The starting design is a nanobody directed at a baseplate assembly protein from Campylobacterales, possibly a single domain of it. Nothing here is tested at the bench: structures and binding effects are all computed.

Target: MMKSIYLNSSSNTKFFSASEQESFNRILSTNLGSRVVRPYFGSELYTLIDGNMDDEWRLKFKKFTLEAFYDENHIPWDKRLNPSGVNITKLNATKNEVYTSIDFDKYSVETLMGGF

Starting nanobody: EVQLLESGGGLVQAGDSLRLSCAASGRSSLLVAYGWFRQAPGKEREFVAAILGASGKTYYADSVKGRFTISRDNAKNTVYLQMNSLKPEDTAIYYCAAAEFIASGAIYYPEGYQYWGQGTQVTVSS

Modelled complex:
Amino acid sequence: MMKSIYLNSSSNTKFFSASEQESFNRILSTNLGSRVVRPYFGSELYTLIDGNMDDEWRLKFKKFTLEAFYDENHIPWDKRLNPSGVNITKLNATKNEVYTSIDFDKYSVETLMGGF
Amino acid sequence: EVQLLESGGGLVQAGDSLRLSCAASGRSSLLVAYGWFRQAPGKEREFVAAILGASGKTYYADSVKGRFTISRDNAKNTVYLQMNSLKPEDTAIYYCAAAEFIASGAIYYPEGYQYWGQGTQVTVSS
């Protein structure tokens, strides 16, 4: 019998390869210089740079952050990075920084997004 | 890119205290998590402590709980490891690690972190 029971410690664990890390950083760059290749690919994050961080802003942030991972036909730019949701875990309006949780099928990723 | 520089290591006696510092420079304002790991001669690198930037939540290996405290000074982009009641078993090279993004559950593992310091030696004599 080859069925073995192992503790599913990987249900919230992901180790990113170097190429996955680079892809993640490219997709989520809000500093705009690295976005020349795809300035309008279904994400309008750049429109949030000078906005007030109110309820509408936060809803747009979550929507636009999720959309950054997909093209205009809702196909992932990188099939290894196909999130299902985005949450704001902490918003620092004084520094224009957003602590962000990005939900994938088996794990979530915390990251800090700035430049707004 | 981010650079991490540990300091504060040295030779101490069992029962003493020591405070390690890890200064982050470069694009360090985008870091979301910091960790301390250690490696004794002939052993694998092991988790010591971590702090998550959003919540400030801290995590500790069982072997150091109650003796070690991780803290962060956001103004200085510096993370500290206060080590009290040191034992000879704490002798190791201590490494600071940091992440711009980290998956849940990966905070305990070296593979969860993107940036590493050079390490600082801590030696505890009996």

Residues are numbered sequentially along each chain, not by an antibody scheme. CDR3 makes most of the interface. Its I102 and S104 pair backbone to backbone with target strand residues E110 and S108, F101 lies against target F16, Q21, F24, V109 and T111, and A106, Y109 and E111 gather around target F15. V32 in CDR1 and A54 in CDR2 rest on target Y99. All mutations are in the nanobody.

Problem: S29 and L30 graze target L112, while A106 and Y109 rest on target F15. What does S29R+L30M+A106G+Y109I do?

Solution: It is predicted to impair binding severely, leaving no reliable pose. Weakened packing on F15 is a possible cause, but the four mutations cannot be separated.

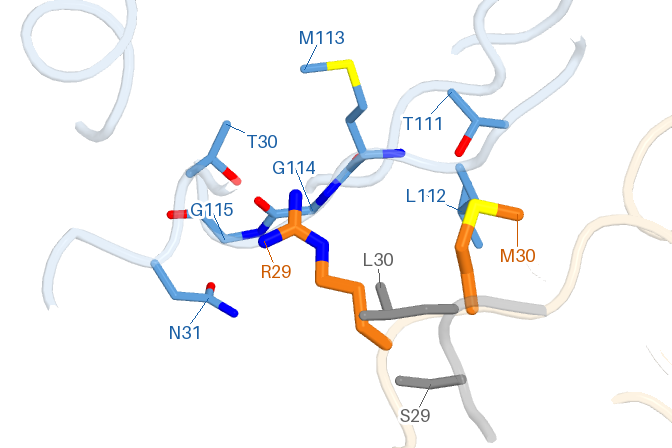
L30M and S29R, overlaid on the earlier pose near target L112, M113 and G114, with old side chains gray, new ones orange and target residues blue. Each close-up shows one of several predicted models, with close polar atoms joined by dashes; some don't hold up in repeat predictions, and the text doesn't count them.

Problem: A103 touches target K14, and S104 hydrogen-bonds to the backbone of target N12 and S108. How does A103G+S104R fare?

Solution: This is a far poorer predicted binder, with no credible placement. Glycine may loosen the paired strand, or arginine may not fit where serine sits.

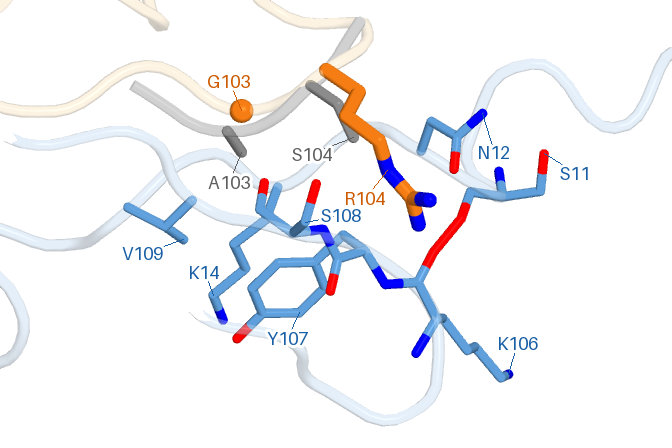
S104R and A103G, overlaid on the earlier pose near target N12, K14 and S108.

Problem: G56 has no steady target contact, while F101 lies between the target's helix and strand. What follows from G56D+F101N?

Solution: The pair is predicted to improve binding and becomes the working design. N101 hydrogen-bonds to target Q21 and N25 while still touching F24, V109 and T111; D56 only brushes target K90. An amide plausibly suits this partly polar site, though neither mutation is tried alone.

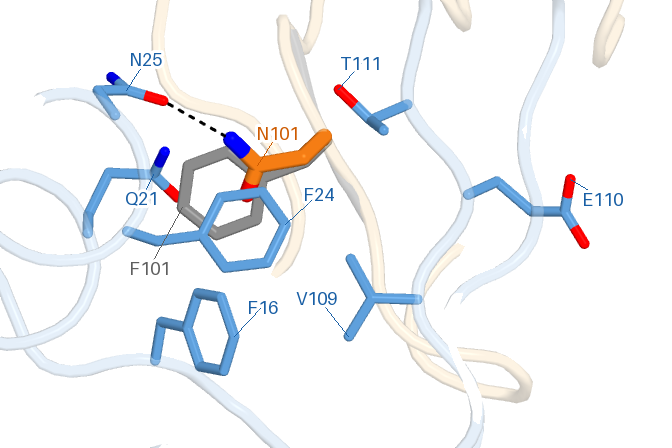
F101N among target F16, Q21, F24, N25 and T111.

Problem: I102 bonds to target E110 through its backbone. Does the side chain matter, as in I102G?

Solution: Predicted binding is greatly impaired, and no dependable pose remains. Glycine can make the same backbone bonds, but its flexibility probably destabilizes the strand that presents them.

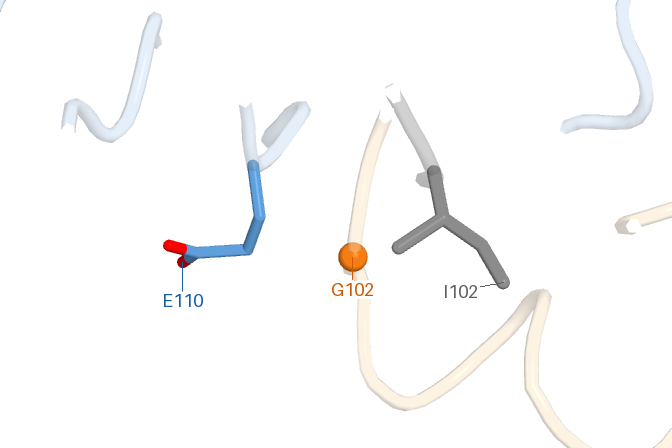
I102G, overlaid on the earlier pose beside target E110.

Problem: G112 in CDR3 just reaches target F15. What about G112T?

Solution: The mutant is a poorer predicted binder. Threonine also only grazes F15. Binder Y108 gains target I5, but A106 loses F15 and L52 loses target E110, suggesting that the added bulk disturbs the loop.

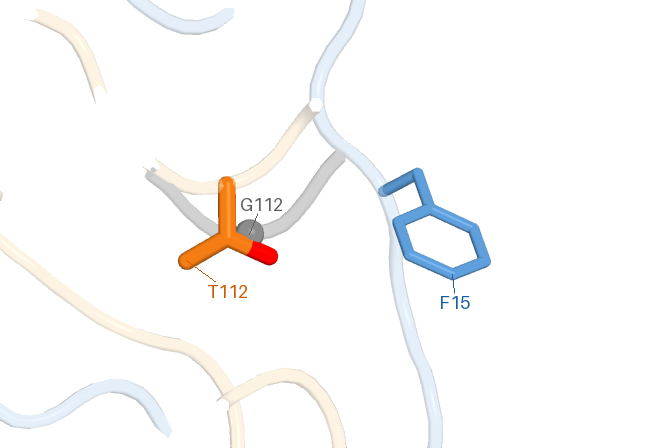
G112T beside target F15.

Problem: A103 rests on target K14. What happens with A103V?

Solution: This single mutation is predicted to improve binding and joins the working design. Valine keeps K14 and reaches target F16 and Y107, probably filling a hydrophobic space that alanine leaves open. Binder I102 also gains packing on target E110.

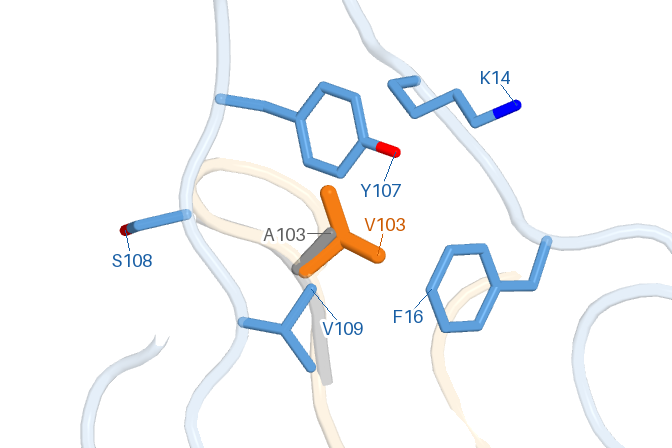
A103V with target K14, F16 and Y107.

Problem: Binder E111 lies against target F15. How does E111V compare?

Solution: It is predicted to impair binding. Valine still touches F15, so the contacts do not explain the loss.

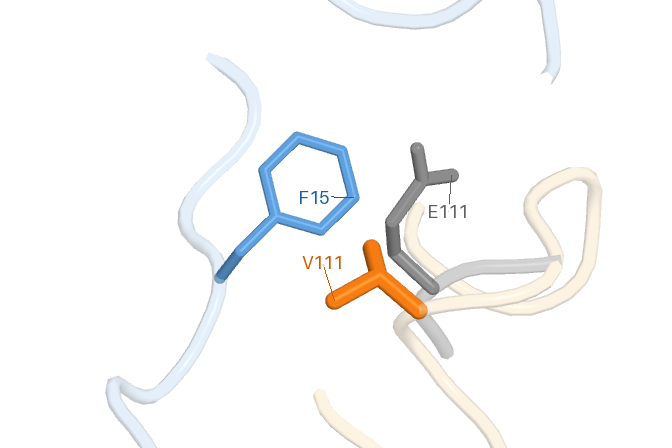
E111V beside target F15.

Problem: S29 skims target E97 and L112, I102 and S104 pair with the target strand, and E111 meets target F15. What comes of S29G+I102V+S104A+E111Y?

Solution: The result is a much poorer predicted binder without a convincing pose. Both strand-pairing residues change and the S104 hydroxyl disappears, which may matter, but no single mutation can be blamed.

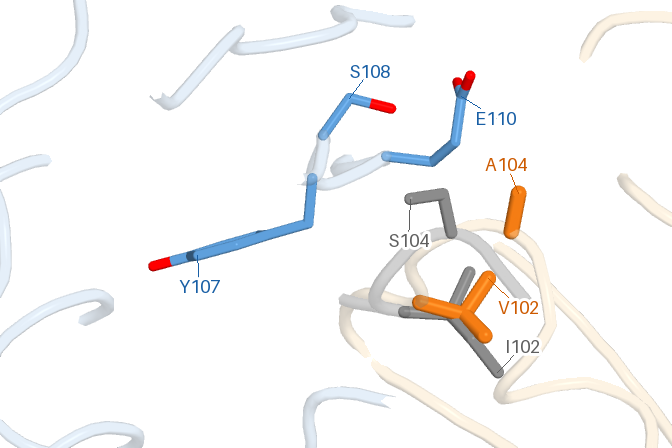
S104A and I102V, overlaid on the earlier pose near target Y107, S108 and E110.

Problem: G53 in CDR2 hardly reaches target Y99, while I102 both bonds to and packs against target E110. What does G53L+I102L bring?

Solution: It gives a better predicted binder, the new working design. L53 packs on Y99, and L102 keeps the backbone bond, though not the packing. Binder L30 also picks up target N31 and L32. Covering the tyrosine ring is a plausible source of the gain, but is not tested separately.

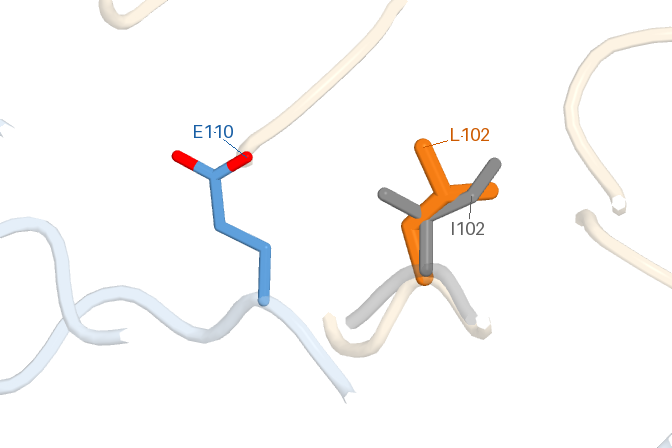
I102L beside target E110.

Problem: L31 lightly touches target Y99 and L112, and Y108 has no lasting target contact. What is the effect of L31I+Y108G?

Solution: Predicted binding is essentially unchanged, and the working design stays. The pose shifts and binder L30 loses contacts, but I31 and G108 remain as peripheral as their predecessors, which may explain the tolerance.

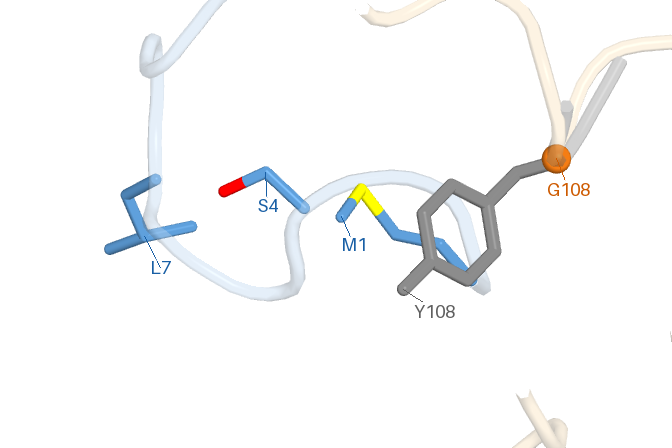
Y108G near target M1, S4 and L7.

Problem: Y109 now lies against target K3 and F15. How does Y109L do?

Solution: The swap is predicted to impair binding. Leucine keeps F15 and trades K3 for target T13, while binder L30 loses target N31 and L32. A flat aromatic ring probably suits F15 better than a branched chain does.

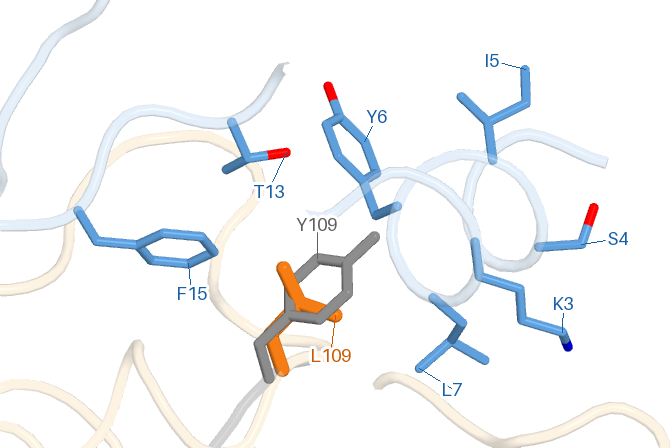
Y109L near target K3, T13 and F15.

Problem: V103 touches target K14, F16 and Y107, and A106 touches target F15. What should we expect of V103A+A106S?

Solution: This mutant is a poorer predicted binder. S106 holds on to F15, but A103 retains only K14. That reverses the earlier valine gain, making position 103 the likelier cause.

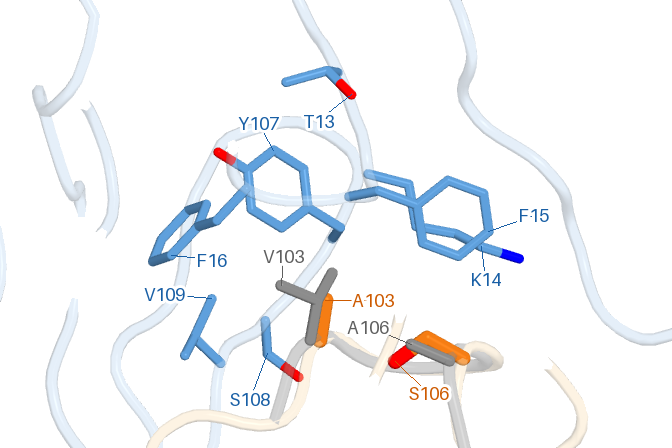
V103A and A106S with target K14, F15, F16 and Y107.

Problem: S29 brushes target L32, A106 and Y109 share target F15, Y109 also meets target K3, and Y108 has no steady partner. Where does S29F+A106S+Y108G+Y109F lead?

Solution: Together they are predicted to improve binding, and all four enter the working design. S106 and F109 pack on F15, while F29 and G108 make no steady contact. The pose shifts, binder L30 exchanges target N31 and L32 for M113, and binder R72 moves away from the similarly charged target K90. Keeping a ring at 109 may help, but the credit cannot be divided.

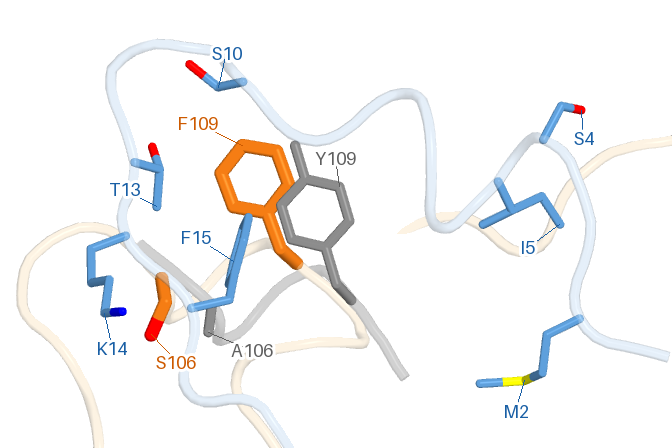
Y109F and A106S near target T13, K14 and F15.

Problem: L30 packs on target L112 and M113, while N101 touches target Q21 and F24 and hydrogen-bonds to N25 and T111. What does L30G+N101F do?

Solution: It is predicted to impair binding sharply. The pose moves, G30 scarcely reaches L112, and F101 touches target F16, Q21 and V109 without the hydrogen bonds. Lost packing and lost polar bonds may both contribute.

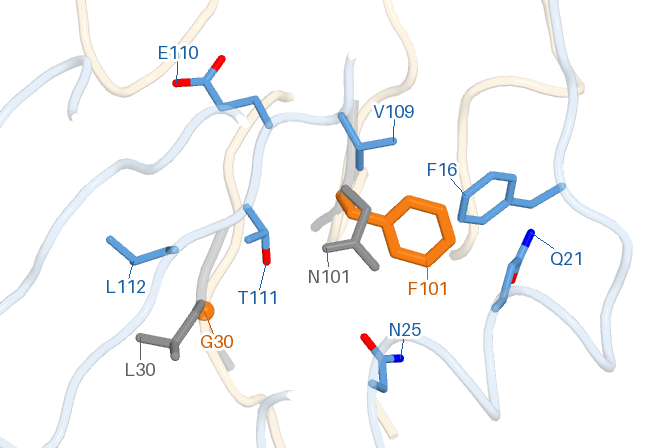
N101F and L30G near target F16, Q21, N25, T111 and L112.

Problem: F29 has no steady partner, whereas V32 contacts target Y99, E110, T111 and L112. How does F29Y+V32A turn out?

Solution: We get a poorer predicted binder. Y29 grazes L112, and A32 keeps only E110. Binder L30 loses target M113, and binder R72 again approaches target K90. Alanine is probably too small for this patch, though its effect is not isolated.

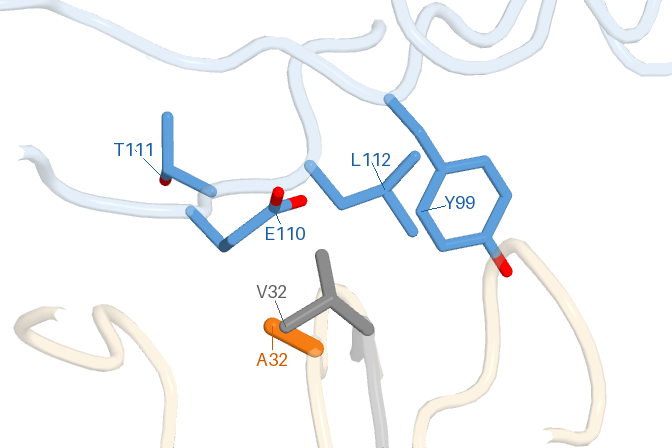
V32A with target Y99, E110, T111 and L112.

The best design carries S29F+G53L+G56D+F101N+I102L+A103V+A106S+Y108G+Y109F. It is a far better predicted binder than the start, with a confidently modelled interface.

Final nanobody: EVQLLESGGGLVQAGDSLRLSCAASGRSFLLVAYGWFRQAPGKEREFVAAILLASDKTYYADSVKGRFTISRDNAKNTVYLQMNSLKPEDTAIYYCAAAENLVSGSIGFPEGYQYWGQGTQVTVSS

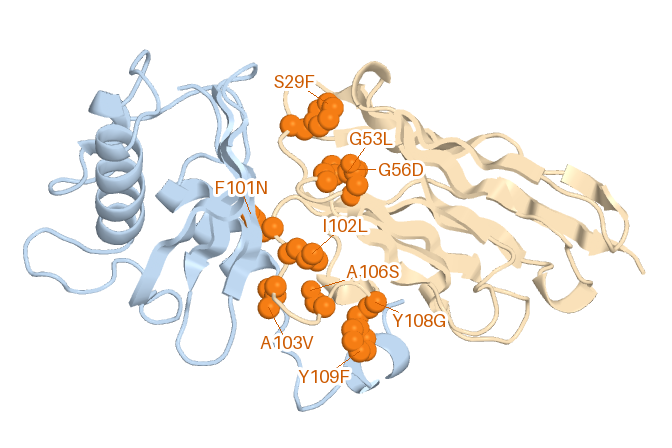
The final complex, with the target pale blue, the nanobody pale orange and the side chains that differ from the start as orange spheres.

For this target, the predictions favor a CDR3 whose backbone pairs with target S108 and E110, using leucine or isoleucine at binder position 102 and serine at 104. Beside that strand they favor asparagine at 101, facing target Q21, N25 and T111, and valine at 103, against target K14, F16 and Y107. Target F15 is best met by an aromatic ring at 109, a small residue at 106 and glutamate at 111. Hydrophobic side chains at binder 30, 32 and 53 cover target Y99, L112 and M113.

The predictions disfavor glycine at 102, threonine in place of glycine at 112, valine at 111 and leucine at 109. Shrinking 30, 32 or 103, or replacing S104, also looks unfavorable, although that evidence comes mostly from combined mutations.